# Side-chain swaps in a nanobody against a bAvd-like protein

The starting design is a 121-residue nanobody (VHH) that sets all three CDR loops against a mostly helical patch of its target, a bAvd-like domain-containing protein from the Patescibacteria group.

Starting nanobody: QVQLVESGGGVVQPGRSLRLSCAASGFISTLFEMGWYRQAPGKQRELVARIHIYFGKTNYADSVKGRFTISRDNSKNTMYLQMNSLKPEDTAVYYCAARAYEHRGRTQEYWGQGTQVTVSS

Target: MISKEKEAYQYWQTLHQNFPKIARFGIGQKIEQSFLSVLELTFTASYLPPEQKVILLGKTISRLDILKFFTQLAWEDKLIPTAKYAELSQKLEEIGRMLGGWRKGLLQKKTPPR

Here is the predicted structure of the unmutated complex.
Amino acid sequence: MISKEKEAYQYWQTLHQNFPKIARFGIGQKIEQSFLSVLELTFTASYLPPEQKVILLGKTISRLDILKFFTQLAWEDKLIPTAKYAELSQKLEEIGRMLGGWRKGLLQKKTPPR
Amino acid sequence: QVQLVESGGGVVQPGRSLRLSCAASGFISTLFEMGWYRQAPGKQRELVARIHIYFGKTNYADSVKGRFTISRDNSKNTMYLQMNSLKPEDTAVYYCAARAYEHRGRTQEYWGQGTQVTVSS
């Protein structure tokens, strides 16, 4: 899980370093902070009991959605070439599926079998 | 949610200046755009100035270009409108507005209650 987030973050860094200075410290910094938030929440969730883990994973998925929105804004402003945006988006979608699957699996374990 | 509070309105003579402030509070981490709108009696609300929080790009109504300046203090989450060379036609209620990301590609607009600006002799 977190290794895929680290890979996406490293890929993002290769894009971020090419931003013009104003954008690098504007939208680029917002994307950076959003990425680090996802990493931090995922790491923290790995140490929690299942009930608290479900709650924190919900928050992590929300933060990932915000990250996707701001990367889209950067692409729309032509800061990220379309091919590289497609690659970043694919990585973020994979992370989303993994977080969602993790959370869903925990919720199913809490429901008693009948 | 996001709360917007305007201040700085008042009554001034033509040719004078005012500075409006808009303080944003609450869940502001997803704000990406702020702006000023105005509504004179009997008229529709119109855009005055807009600023993108992360790109720094601004947009002004033609009637205020060169006279009004929108700015933002990132550290205080406060937006300003410097209004110079005020004219009687600038008389209106001025509203602070903001756009935030909500979820699933949807954005939400937030509005302040407005502050009155009156330009008269």

Numbering is sequential along each chain, without an antibody scheme. In CDR1, S29, T30 and F32 meet target K30, I66, F69, F70 and L73. In CDR2, Y54 and F55 both lie against target I27 and its surroundings, while K57 forms a salt bridge with target D77. In CDR3, Y101 and R104 hydrogen-bond to target D65, and T107 rests on target F69.

All structures and outcomes here are computed predictions, plausible but untested by experiment. Each variant is compared with its parent, the best design so far, and a swap carries forward only if it improves on that parent.

## 1. Y101→V

Binder Y101 hydrogen-bonds to target D65 and lies against D65, I66 and F69. What does valine do here?

Prediction: The variant underperforms in silico. It has no reliable placement, probably because valine offers neither the ring's reach nor its hydroxyl.

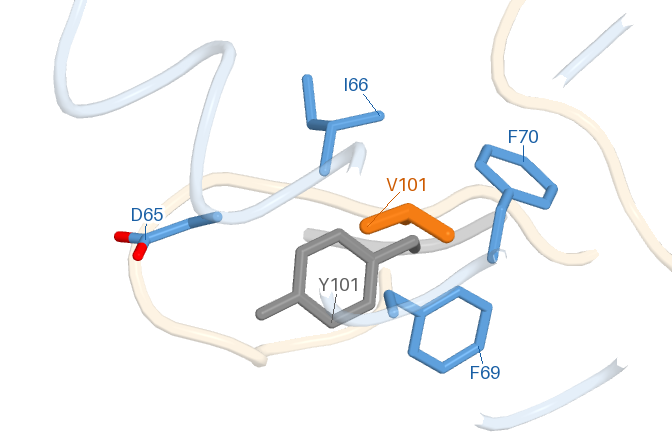
Y101→V, with the old side chain gray, the new one orange, and target D65, I66, F69 and F70 blue. The close-ups each come from a single predicted structure, whose polar contacts are dashed; the text counts only contacts that most of the models share.

## 2. H103→G

H103 in CDR3 only grazes target D65. What follows from removing its side chain?

Prediction: The swap is predicted to boost binding, and G103 joins the parent. Glycine also grazes D65, so contacts do not explain the gain. It may let the loop bend more comfortably.

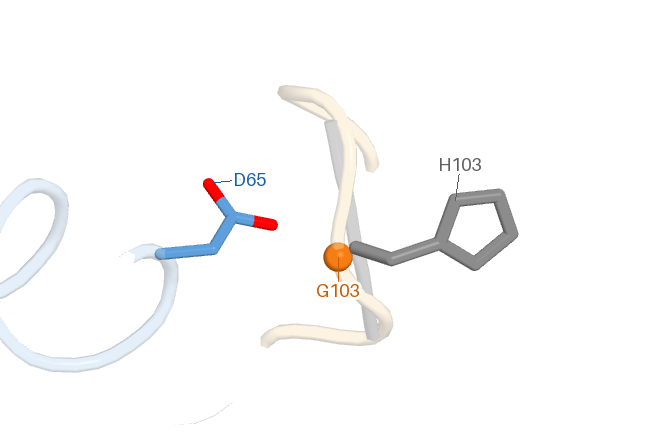
H103→G beside target D65.

## 3. Y54→W

Y54 in CDR2 nestles against target G26, I27, K30 and F70, and its backbone hydrogen-bonds to that of I27. How does tryptophan fare?

Prediction: This is a large predicted loss. No dependable complex emerges, suggesting that the double ring is a poor fit so close to the target's backbone.

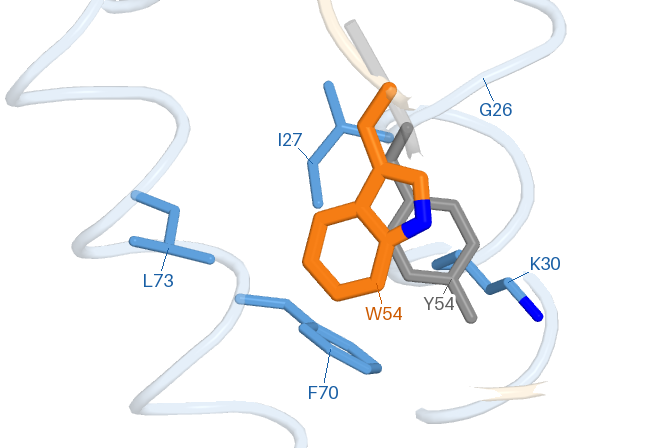
Y54→W among target G26, I27, K30, F70 and L73.

## 4. T30→N

T30 in CDR1 rests on target I66. What happens with the more polar asparagine?

Prediction: The swap is predicted to be harmful. N30 keeps the I66 contact and adds a hydrogen bond to target K30, but binder Y54 loses its backbone bond to target I27, and binder F55 loses touch with target L79. The new bond may come at the cost of shifting CDR2.

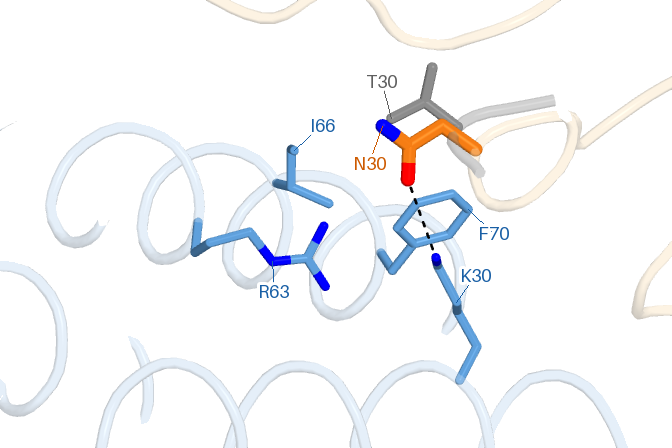
T30→N with target K30, R63, I66 and F70.

## 5. S29→G

S29 in CDR1 makes a backbone hydrogen bond to target K30. How does glycine compare?

Prediction: It is predicted to diminish binding sharply, and the nanobody's position becomes uncertain. Glycine could make the same bond in principle, so added loop flexibility may be the cause.

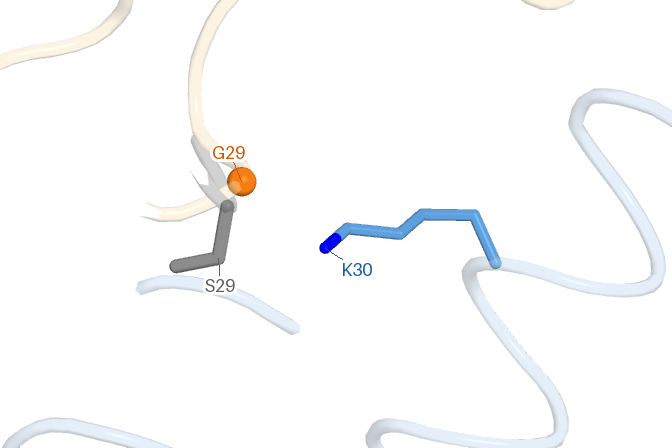
S29→G beside target K30.

## 6. Y101→W

Binder Y101 spans target D65, I66 and F69, hydrogen-bonding to D65. What does a larger aromatic do?

Prediction: The variant underperforms badly in silico, with no trustworthy arrangement of the two chains. Tryptophan can donate a hydrogen bond, but its bulk and donor position probably do not match this site.

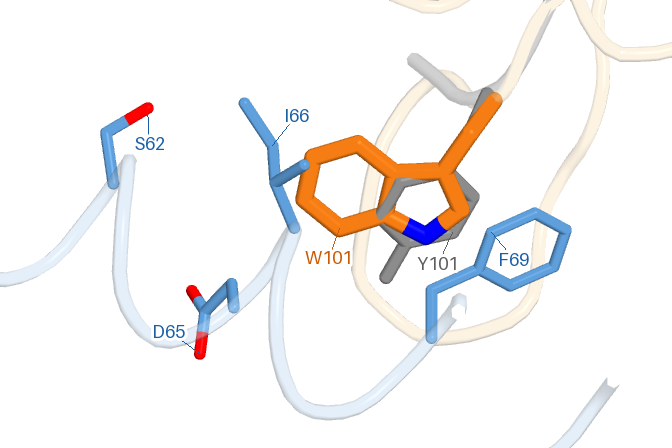
Y101→W with target S62, D65, I66 and F69.

## 7. Y101→F

Binder Y101 touches target D65, I66 and F69 and hydrogen-bonds to D65. What if the ring stays and the hydroxyl goes?

Prediction: A large predicted loss follows, and the complex cannot be modelled with confidence. Since only the hydroxyl is removed, its bond to D65 is likely important.

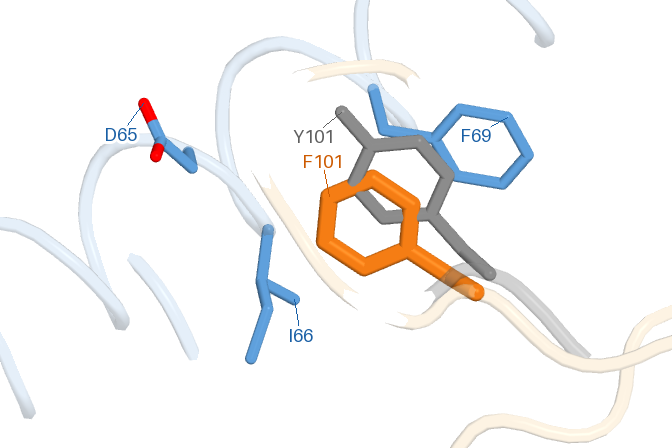
Y101→F with target D65, I66 and F69.

## 8. R104→Y

R104 in CDR3 makes a backbone hydrogen bond to target D65. What is tyrosine's effect?

Prediction: The swap is predicted to diminish binding. The backbone bond survives, so contacts leave the loss unexplained. Arginine's positive charge may be useful near the acidic D65.

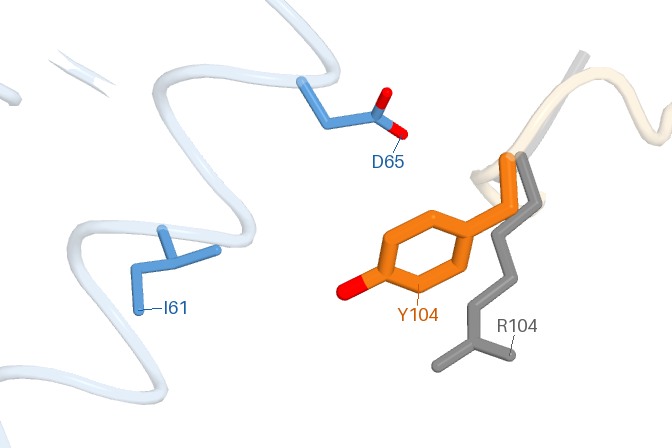
R104→Y near target I61 and D65.

## 9. S29→D

Binder S29 meets target K30 through a backbone hydrogen bond. What does a negative charge do here?

Prediction: This is a predicted gain, and D29 joins G103 in the parent. Aspartate keeps the backbone bond and adds salt bridges to target K30 and R63. Matching this basic patch likely accounts for the improvement.

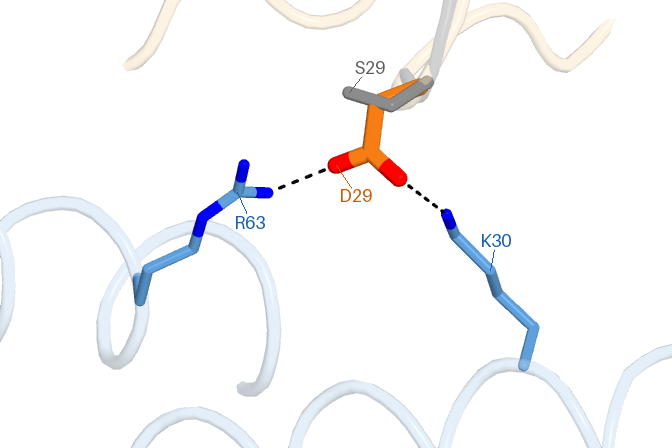
S29→D with target K30 and R63.

## 10. Y101→I

In the new parent, Y101 still hydrogen-bonds to target D65 and contacts D65, I66 and F69. How does isoleucine fare?

Prediction: It is predicted to be very harmful, leaving no credible placement. Like valine, isoleucine is branched and nonpolar, so hydrophobicity alone appears insufficient.

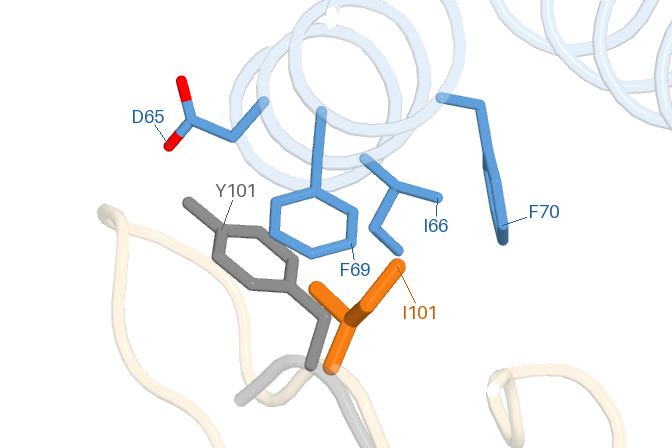
Y101→I with target D65, I66, F69 and F70.

## 11. Y101→F

With D29 in the parent, what happens when phenylalanine replaces binder Y101, which bonds to target D65 and leans on I66 and F69?

Prediction: The predicted loss is again large, and the binding geometry is unresolved. The added salt bridges apparently cannot make up for the missing hydroxyl.

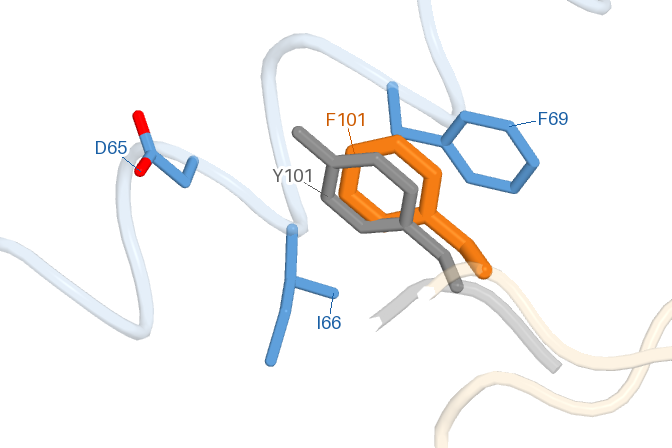
Y101→F beside target D65, I66 and F69.

## 12. F55→I

F55 in CDR2 sits against target I27, L73, D77 and L79. What does a smaller hydrophobic residue do?

Prediction: The swap is predicted to be harmless but no better, so the parent keeps F55. I55 holds I27, L73 and D77 but loses L79, while binder K57 gains packing against target D77. These changes may offset each other.

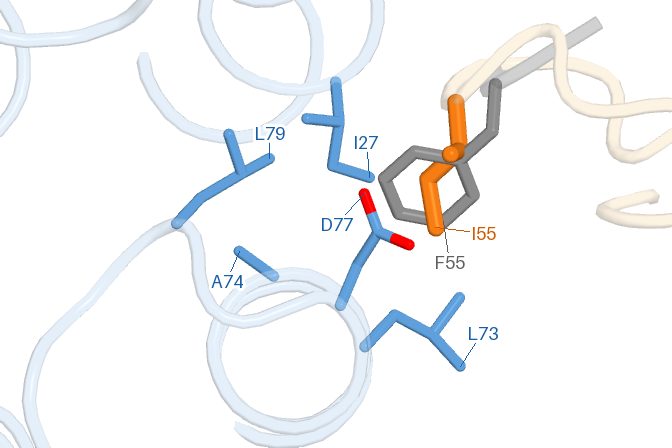
F55→I among target I27, L73, A74, D77 and L79.

## 13. Y101→W

Binder Y101 covers target D65, I66 and F69, with its hydrogen bond to D65. How does tryptophan fare in the parent carrying D29?

Prediction: The variant heavily underperforms in silico and again lacks a reliable placement. The larger ring's mismatch seems to persist despite the change in CDR1.

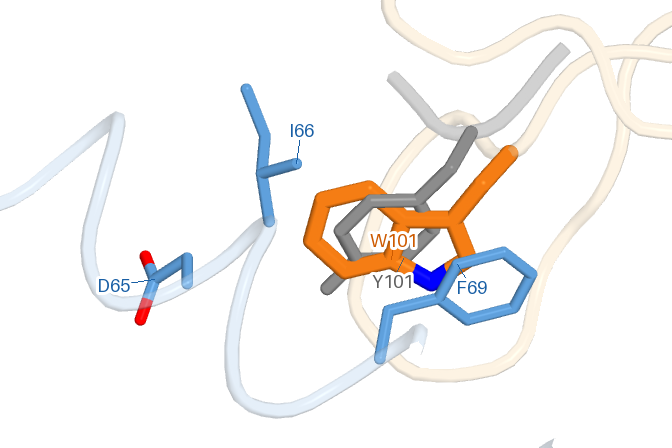
Y101→W beside target D65, I66 and F69.

## 14. T30→P

Binder T30 contacts target I66. What comes of putting a rigid proline into CDR1?

Prediction: Proline is predicted to diminish binding greatly, and no convincing complex forms in the model. Its restricted backbone and missing amide hydrogen may distort the loop next to binder D29.

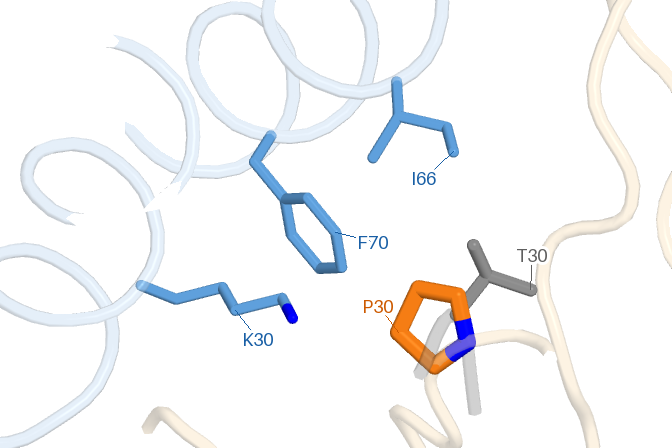
T30→P with target K30, I66 and F70.

## 15. Y54→L

In this parent, Y54 presses against target G26, I27, K30 and F70. How does leucine compare?

Prediction: The result is a large predicted loss, with the interface left uncertain. Together with the tryptophan variant, this suggests that the site favors a flat ring of tyrosine's size, although the hydroxyl's role is untested.

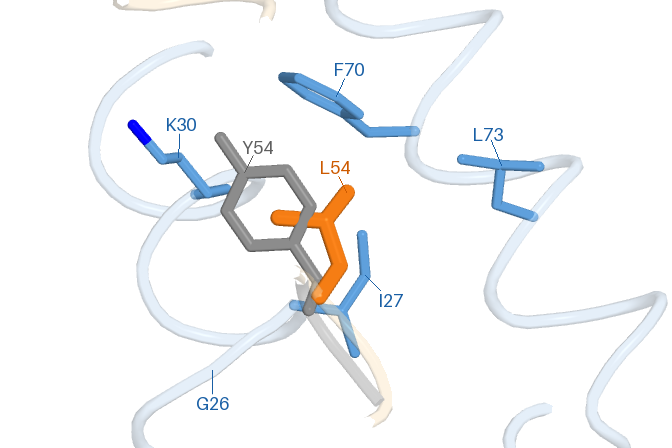
Y54→L among target G26, I27, K30, F70 and L73.

## 16. F32→Y

F32 in CDR1 rests on target F69 in this parent. What does adding a hydroxyl do?

Prediction: The variant roughly matches the parent in silico and is not carried forward. Y32 contacts target F69 and L73, so the shared ring probably does much the same job.

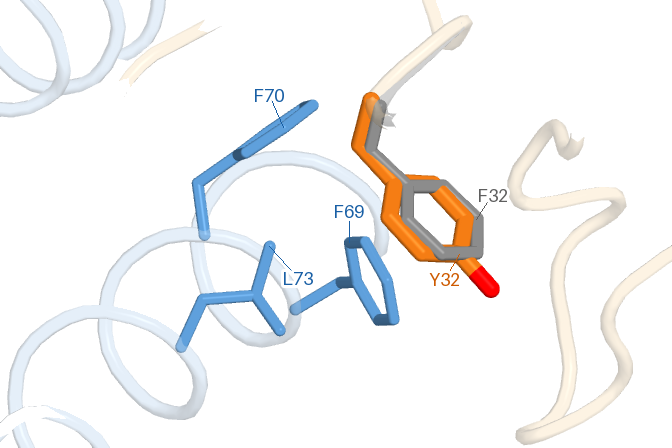
F32→Y with target F69, F70 and L73.

## 17. L31→R

L31 in CDR1 just brushes target F70. What is the effect of a long, charged side chain?

Prediction: The swap is predicted to be neutral, and L31 stays. R31 makes no consistent contact with the target, suggesting that this side chain contributes little.

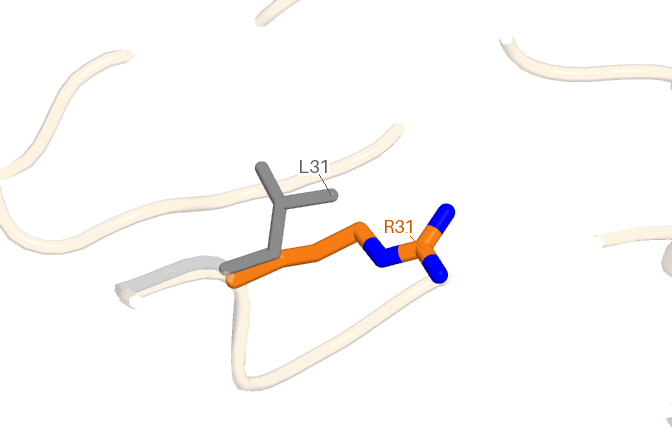
L31→R, with no target residue close enough to be drawn.

## 18. H52→K

H52 in CDR2 makes only glancing contact with target L73. What happens with lysine?

Prediction: The swap is predicted to be helpful, and K52 is kept. It only skims target D77, so direct contacts explain little. Longer-range attraction to that acidic residue may contribute.

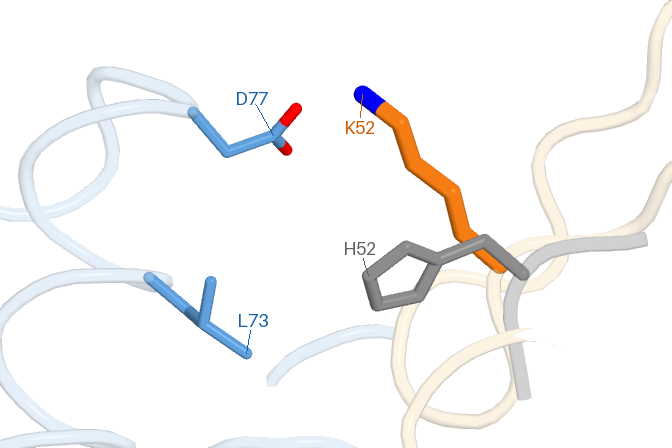
H52→K near target L73 and D77.

## What this target wants from a binder

The best design combines S29→D, H52→K and H103→G. It far outperforms the start in silico, and its interface is modelled with confidence.

Best design: QVQLVESGGGVVQPGRSLRLSCAASGFIDTLFEMGWYRQAPGKQRELVARIKIYFGKTNYADSVKGRFTISRDNSKNTMYLQMNSLKPEDTAVYYCAARAYEGRGRTQEYWGQGTQVTVSS

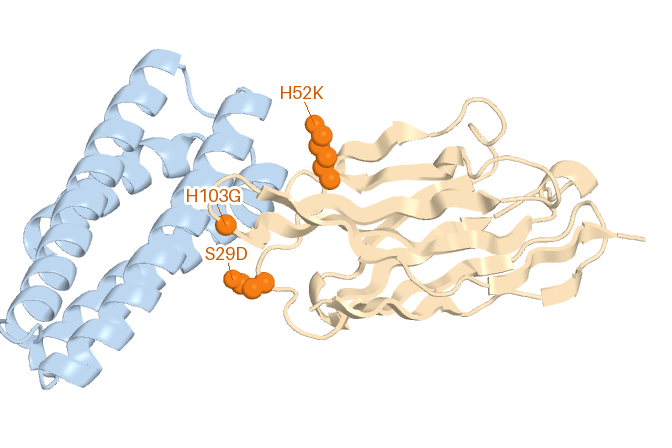
The whole final complex, with the target pale blue, the binder pale orange, and side chains that differ from the start as orange spheres.

The predictions favor two tyrosine anchors on the binder: Y54 against target G26, I27, K30 and F70, and Y101 across target I66 and F69 with a hydrogen bond to D65. Binder T30 supports them by resting on target I66. The other hydrophobic contacts look more forgiving, with phenylalanine or tyrosine tolerated at binder position 32, and phenylalanine or isoleucine at 55.

Around this core, the predictions favor complementary charge: binder D29 facing target K30 and R63, binder K52 and K57 near target D77, and binder R104 near target D65. Glycine is preferred to histidine at binder position 103.

They disfavor every tested replacement of the two anchors, along with glycine at binder position 29, asparagine or proline at 30, and tyrosine at 104.